User: An arginine juts from a helix beside a hydrophobic patch and a strand in my target, serine/threonine-protein kinase RsbW from Microvirga. How does an 86-residue minibinder meet this site?

Target: MVSSISLSIDSDLDKVSLLARAVRALCQDLLSSDDQDAVELSLVEAINNVIKHGYHGERGKDVQVAVGLQADQVVIEVIDHAPPMPAQVLDTASEDRFDFDETDLDGIPEGGMGLALIRMNMDEVEYHSSGSENRLRMVKRVVPLSE

Starting binder: SNLLQEIRVRLVPKDPTKKLKPEARFRVELTYRLGGRKRVEVKEAAAKRVEVIFRVPAGTPVELRLLALGSPDIAAEVSLREVPAQ

Computed backbone of the complex, before any changes:
């Protein structure tokens, strides 16, 4: 990467916006306002998933975000050391899972909605788990702002 | 060849229509390696001095730990650019 920075916070839901807003600002010269919104929303969702479902609200754990700024894309990785995301949650992230009865608004499987929303807002989303480290890799392509 | 990367961290209100409270503070810890040796620099932004700046050799991987102090209604704006070493 041409420019890269890693940011971290404690595992604390009250601090999620601090990190997401900081990353949005790093992107402001490369991304449109709408794409900055997509990055911020995706980060809030990703970090919340780590804190709620990975660390189960436990304090004293770190949430780290690595940001790669390139001429043609922004690469954002959310890094944690929680147990890996279950396969069922990964499968539920498919956009094909929106075929629910309209009268059952709570029928959507828990844990998969956040990743599905991230996939709708980011150009690439990949999840990798190796050793004690999990990485959610998100990419937003740079589009000329005048368009 | 003798480029630095400049990391600016600015303390801002979470709601841009509001002003920072006087007790708003923001501690920033920058960690990096130089010549194989780990370095940690700590700076604090506050309502009267909202921006802190770090400079390290360009291409140096850095880790920034963000700690909000005082008011919960703050956010950080971070920028990164390369500048000539002077």
């Amino acid at each position: 990467m041409v420019s890269s920075i890693s940011l971290s916070i404690d595992s604390d839901l009250d601090k999620v916006s601090l990190l997401a807003r900081a990353v949005r600002a790093l992107c402001q010269d490369l991304l449109s306002s709408d794409d900055q919104d997509a990055v911020e929303l995706s980060l809030v969702e990703a970090i919340n998933n780590v804190i709620k479902h990975g660390y189960h609200g436990e304090r004293g754990k770190d949430v780290q975000v690595a940001v790669g700024l390139q001429a043609d894309q922004v690469v954002i990785e959310v890094i944690d050391h929680a147990p890996p995301m279950p396969a069922q949650v990964l499968d539920t992230a498919s956009e094909d899972r929106f075929d629910f009865d309209e009268t059952d608004l709570d029928g959507i499987p828990e844990g998969g909605m956040g990743l599905a929303l991230i996939r709708m807002n980011m150009d690439e989303v990949e999840y990798h788990s190796s050793g004690s480290e999990n990485r959610l890799r998100m990419v937003k392509r740079v589009v000329p702002l005048s368009e | 060849s003798n480029l630095l990367q400049e990391i600016r961290v600015r303390l801002v209100p979470k709601d841009p229509t509001k002003k920072l409270k006087p007790e708003a503070r923001f501690r920033v810890e920058l960690t990096y390696r130089l010549g194989g040796r780990k370095r940690v620099e700590v700076k604090e932004a506050a309502a009267k001095r909202v921006e802190v700046i770090f400079r390290v050799p360009a291409g140096t991987p850095v880790e920034l730990r963000l700690l909000a102090l005082g008011s919960p209604d703050i956010a950080a704006e971070v920028s990164l650019r390369e500048v000539p070493a002077q």

Reply: The binder's fifth strand pairs with the backbone of target Ser6 and Ser8, while its sixth runs along the target helix bearing that arginine, Arg21. All structures and outcomes here are computed, with no experiment behind them. Each mutant is compared with the parent, the best design so far.

User: What does V78F do in the sixth strand?

Reply: Predicted affinity decreases sharply. Binder Val78 rests against target Ala22 and Leu26 and shares a backbone hydrogen bond with the latter. With phenylalanine there is no reliable bound model, perhaps because the ring cannot fit.

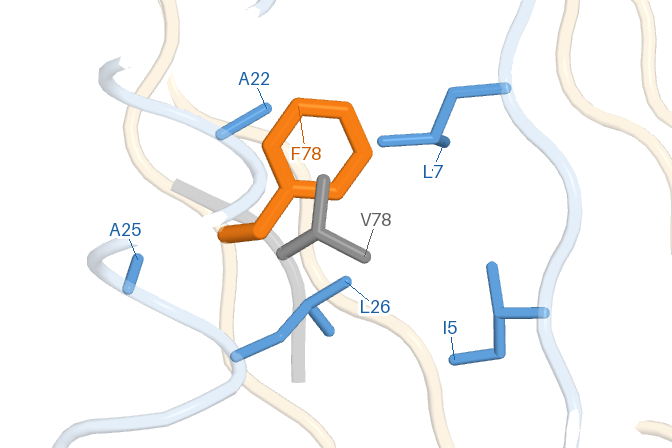
V78F near target Ala22 and Leu26, with the old side chain gray, the new one orange and target residues blue. Each close-up shows one of several predicted models, with close polar atoms joined by dashes; the text goes by what most predictions agree on, which may be fewer bonds.

User: And L66K, in the fifth strand?

Reply: The predicted effect is strongly negative. Binder Leu66 touches target Leu18 and pairs with the backbone of target Ser8. The mutant cannot be placed with confidence, plausibly because burying a charge there is costly.

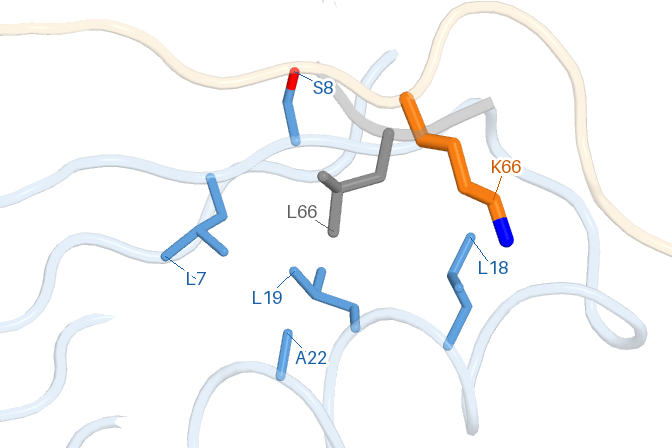
L66K laid onto the parent's pose, near target Ser8 and Leu18.

User: What about L80F, further along the sixth strand?

Reply: Predicted affinity decreases. Binder Leu80 lies against target Ile5 and Leu26, whereas phenylalanine meets target Met1 and Ser3. Binder Leu64 also loses contact with target Leu7. The ring seems to trade hydrophobic packing for poorer contacts.

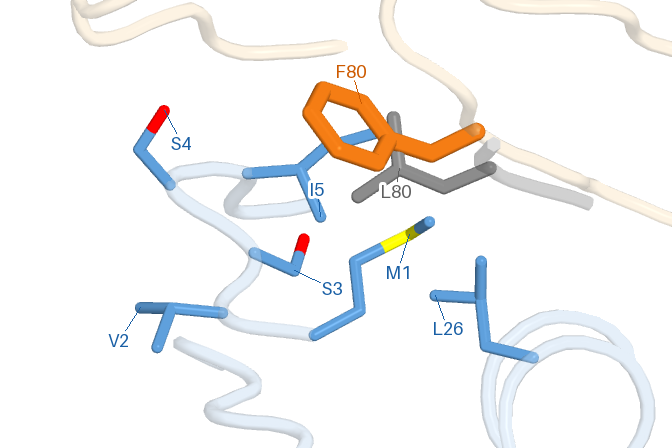
L80F with target Met1, Ser3, Ile5 and Leu26.

User: How does V78W fare?

Reply: There is a large decrease in predicted affinity. Valine's fit against target Ala22 and Leu26 gives way to an uncertain complex, as with phenylalanine. Both results suggest limited room.

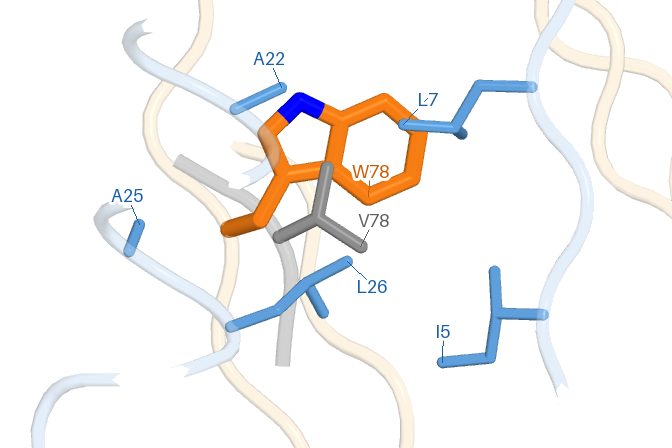
V78W beside target Ala22, Ala25 and Leu26.

User: What happens with L67D, in the fifth strand?

Reply: Predicted affinity increases greatly, and this mutant becomes the parent. Neither residue holds a steady contact with the target, so contacts do not explain the gain. Aspartate may simply suit an exposed position better.

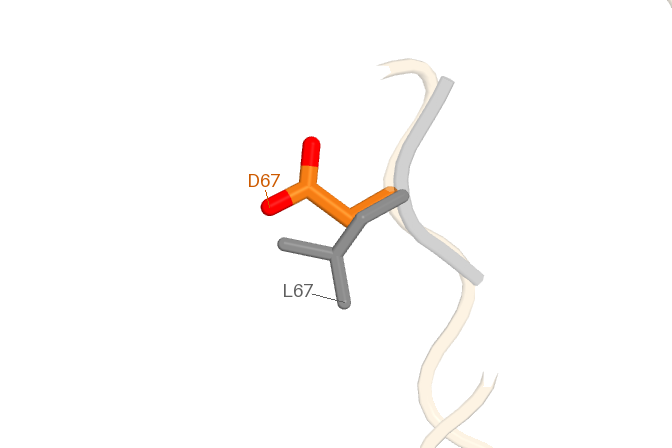
L67D, with no target residue close enough to draw.

User: And L64Y, on the same strand?

Reply: Its predicted effect is strongly negative. In this parent, binder Leu64 touches target Ile5 and pairs with the backbone of target Ser6 and Ser8. Tyrosine keeps these contacts and adds target Leu7. Elsewhere, binder Pro72 meets target Asp14, while binder Phe26 loses target Leu18. The larger ring may shift the binder unfavorably.

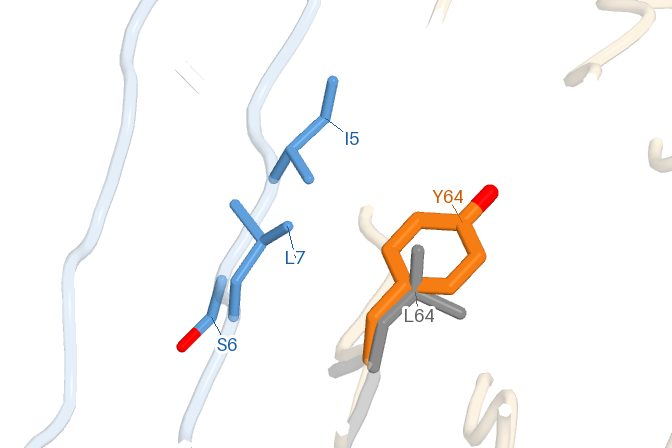
L64Y alongside target Ile5, Ser6 and Leu7.

User: What does the neighboring mutation E63H do?

Reply: Predicted affinity increases, so E63H is carried forward. Binder Glu63 touches target Ser6 and hydrogen-bonds to target Ser8. Histidine bonds to both serines and the Ser6 backbone, and nestles against them and target Leu7 and Gln64. Its flat, polar ring probably suits this hydroxyl-bearing surface.

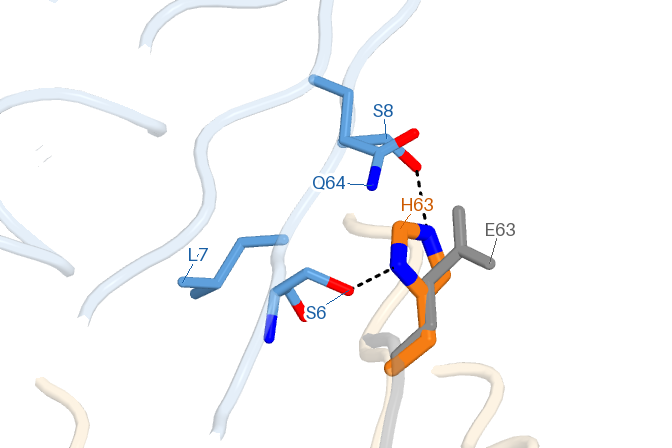
E63H with target Ser6, Leu7, Ser8 and Gln64.

User: How about K14R, in a loop?

Reply: Predicted affinity is about the same, and the parent stays. Arginine preserves binder Lys14's backbone hydrogen bond to target Arg21 and adds packing and a hydrogen bond with target Ser17, to no evident benefit.

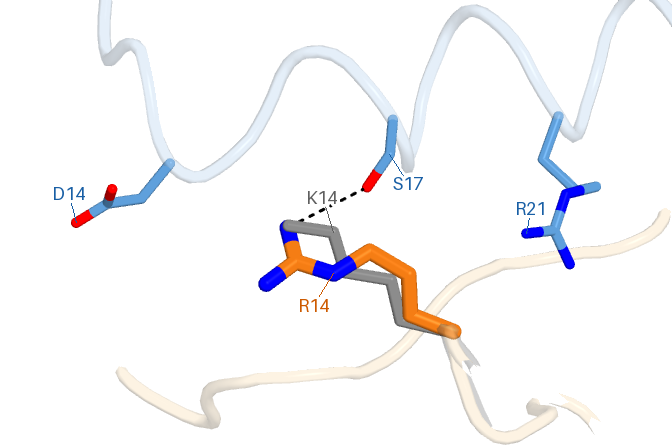
K14R near target Asp14, Ser17 and Arg21.

User: What comes of L64N?

Reply: Predicted affinity decreases steeply. Binder Leu64 now covers target Ile5 and Leu7, and asparagine leaves no dependable bound arrangement. A short polar amide is probably a poor partner for those hydrophobic side chains.

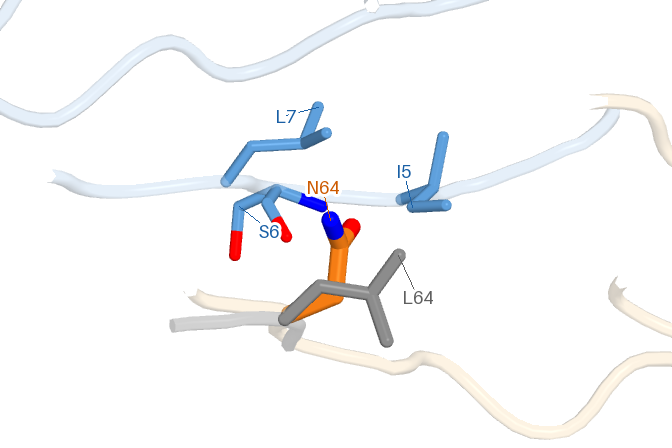
L64N laid onto the parent's pose, beside target Ile5 and Leu7.

User: And A75G, in the sixth strand?

Reply: The predicted effect is neutral. Binder Ala75 leans on target Arg21, while glycine only grazes target Leu18. The methyl group appears to contribute little.

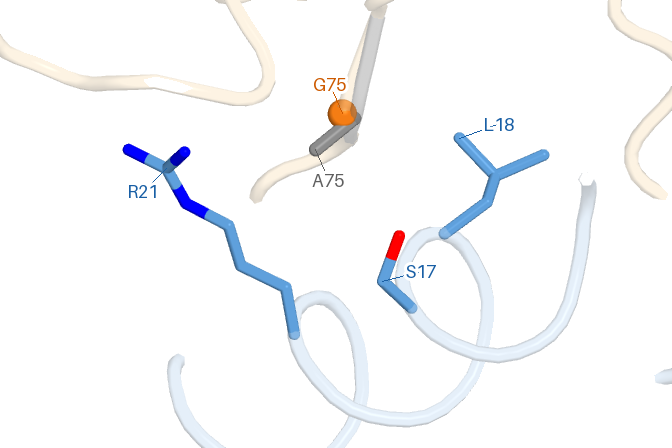
A75G near target Ser17, Leu18 and Arg21.

User: What about A75E?

Reply: Predicted affinity hardly moves, so alanine stays. Glutamate touches target Ser17 as well as Arg21, and hydrogen-bonds to Ser17 and the backbone of target Leu18. Binder Lys14 loses its backbone bond to Arg21, which may offset those gains.

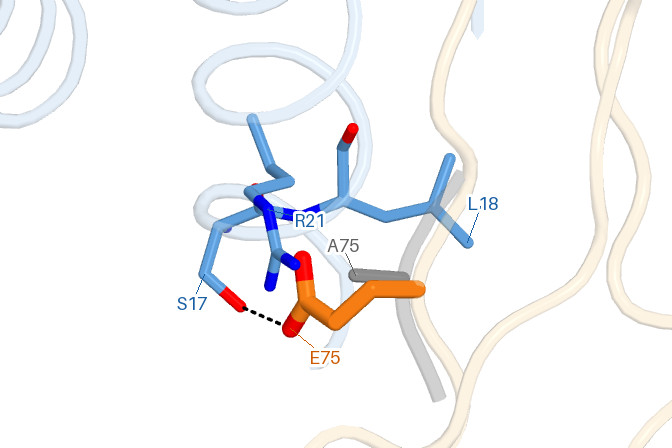
A75E with target Ser17, Leu18 and Arg21.

User: How does F26L fare, in the binder's second strand?

Reply: The predicted effect is positive, and this mutant is the new parent. Both side chains contact target Leu18, but binder Asp67 now forms a salt bridge with target Lys15. The smaller leucine may let the binder settle so that these charges meet.

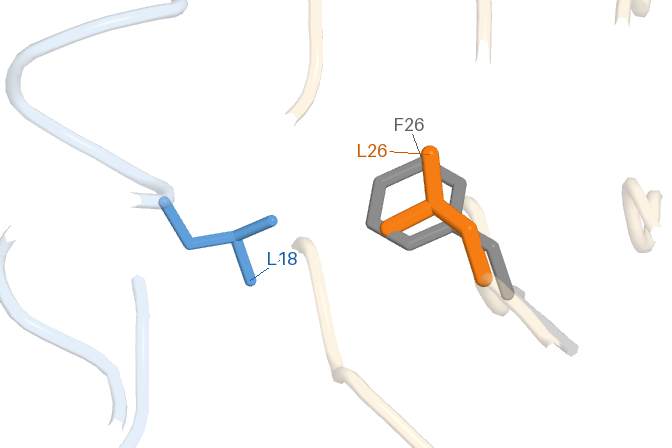
F26L beside target Leu18.

User: What does L64K do?

Reply: Predicted affinity decreases greatly. Leucine's packing against target Ile5 and Leu7 gives way to a complex with no trustworthy placement. Lysine's charge probably suits this patch as poorly as asparagine's amide does.

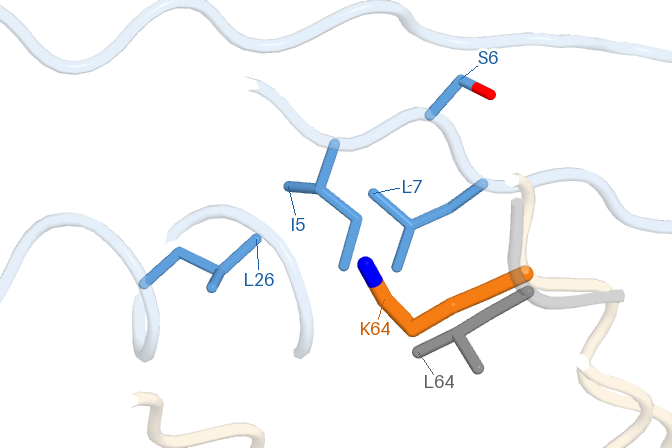
L64K laid onto the parent's pose, near target Ile5, Leu7 and Leu26.

User: And P72E, in a loop?

Reply: Predicted affinity is essentially unchanged. Binder Pro72 has no steady target contact. Glutamate touches target Asp14 and forms a salt bridge with target Lys15, but sits near the like charges of target Asp12 and Asp14, and binder Asp67 loses its own bridge. These changes may cancel out.

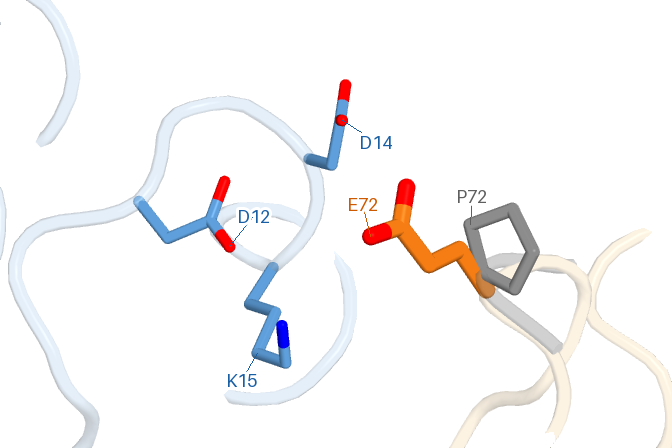
P72E among target Asp12, Asp14 and Lys15.

User: What happens with L66F?

Reply: The predicted effect is negligible, and leucine stays. Phenylalanine keeps the contacts with target Ser8 and Leu18 and also reaches target Leu7 and Ala22. Binder Lys14 gains contacts with target Asp14 and Ser17, and binder Ile74 a backbone hydrogen bond to Ser17, but binder Leu26 loses target Leu18. This position seems to accept hydrophobic bulk far more readily than lysine's charge.

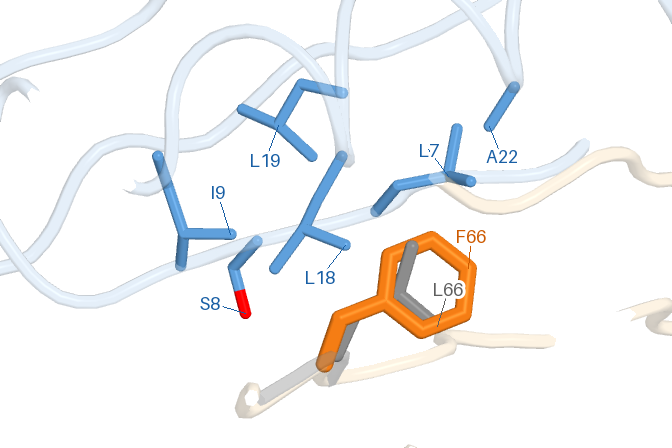
L66F with target Leu7, Ser8, Leu18 and Ala22.

User: How about V62I, in the fifth strand?

Reply: Predicted affinity holds level, and valine stays. Both residues touch target Ile5 and pair with the backbone of target Ser6, so the extra carbon apparently adds little.

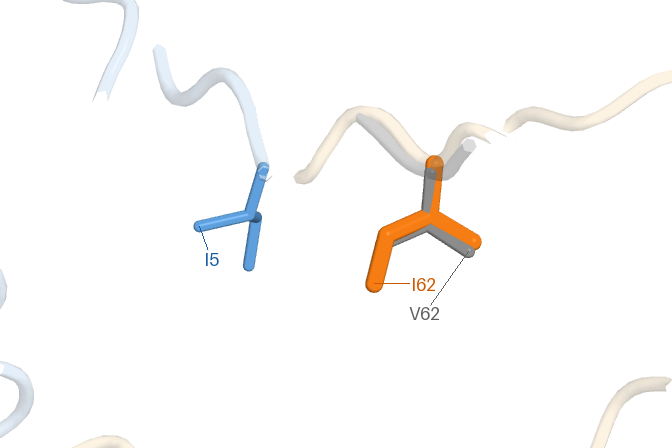
V62I beside target Ile5.

User: Which design is best overall?

Reply: The one carrying L67D, E63H and F26L. Its interface is confidently modelled, and its predicted affinity is far above that of the start.

Final binder: SNLLQEIRVRLVPKDPTKKLKPEARLRVELTYRLGGRKRVEVKEAAAKRVEVIFRVPAGTPVHLRLDALGSPDIAAEVSLREVPAQ

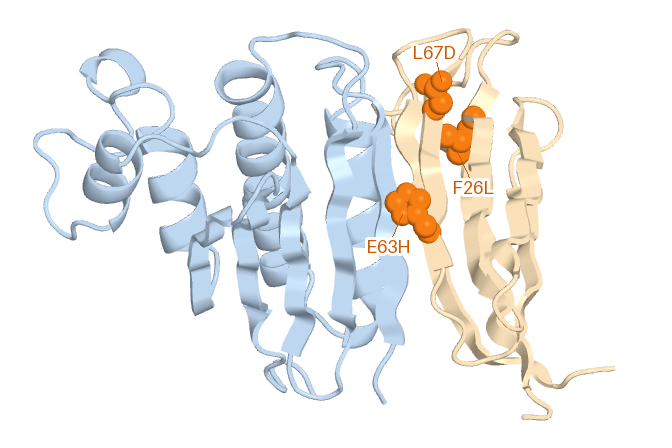
The final complex, with the target pale blue, the binder pale orange and the side chains from F26L, E63H and L67D as orange spheres.

User: What does this target want from a binder?

Reply: The predictions favor a strand paired with target Ser6 and Ser8, backed by medium-sized aliphatic side chains: binder Leu64 against target Ile5 and Leu7, binder Val78 against target Ala22 and Leu26, and binder Leu80 against target Ile5 and Leu26. Binder position 66 accepts leucine or phenylalanine, and position 62 valine or isoleucine.

Around that core, they favor histidine at binder position 63 for the target's serines, leucine over phenylalanine at 26, and aspartate over leucine at 67, within reach of target Lys15. The mutations tried at binder positions 14, 72 and 75 make little predicted difference, even when they add contacts. The predictions argue against aromatic rings at binder positions 64, 78 and 80, asparagine at 64, and lysine at 64 or 66.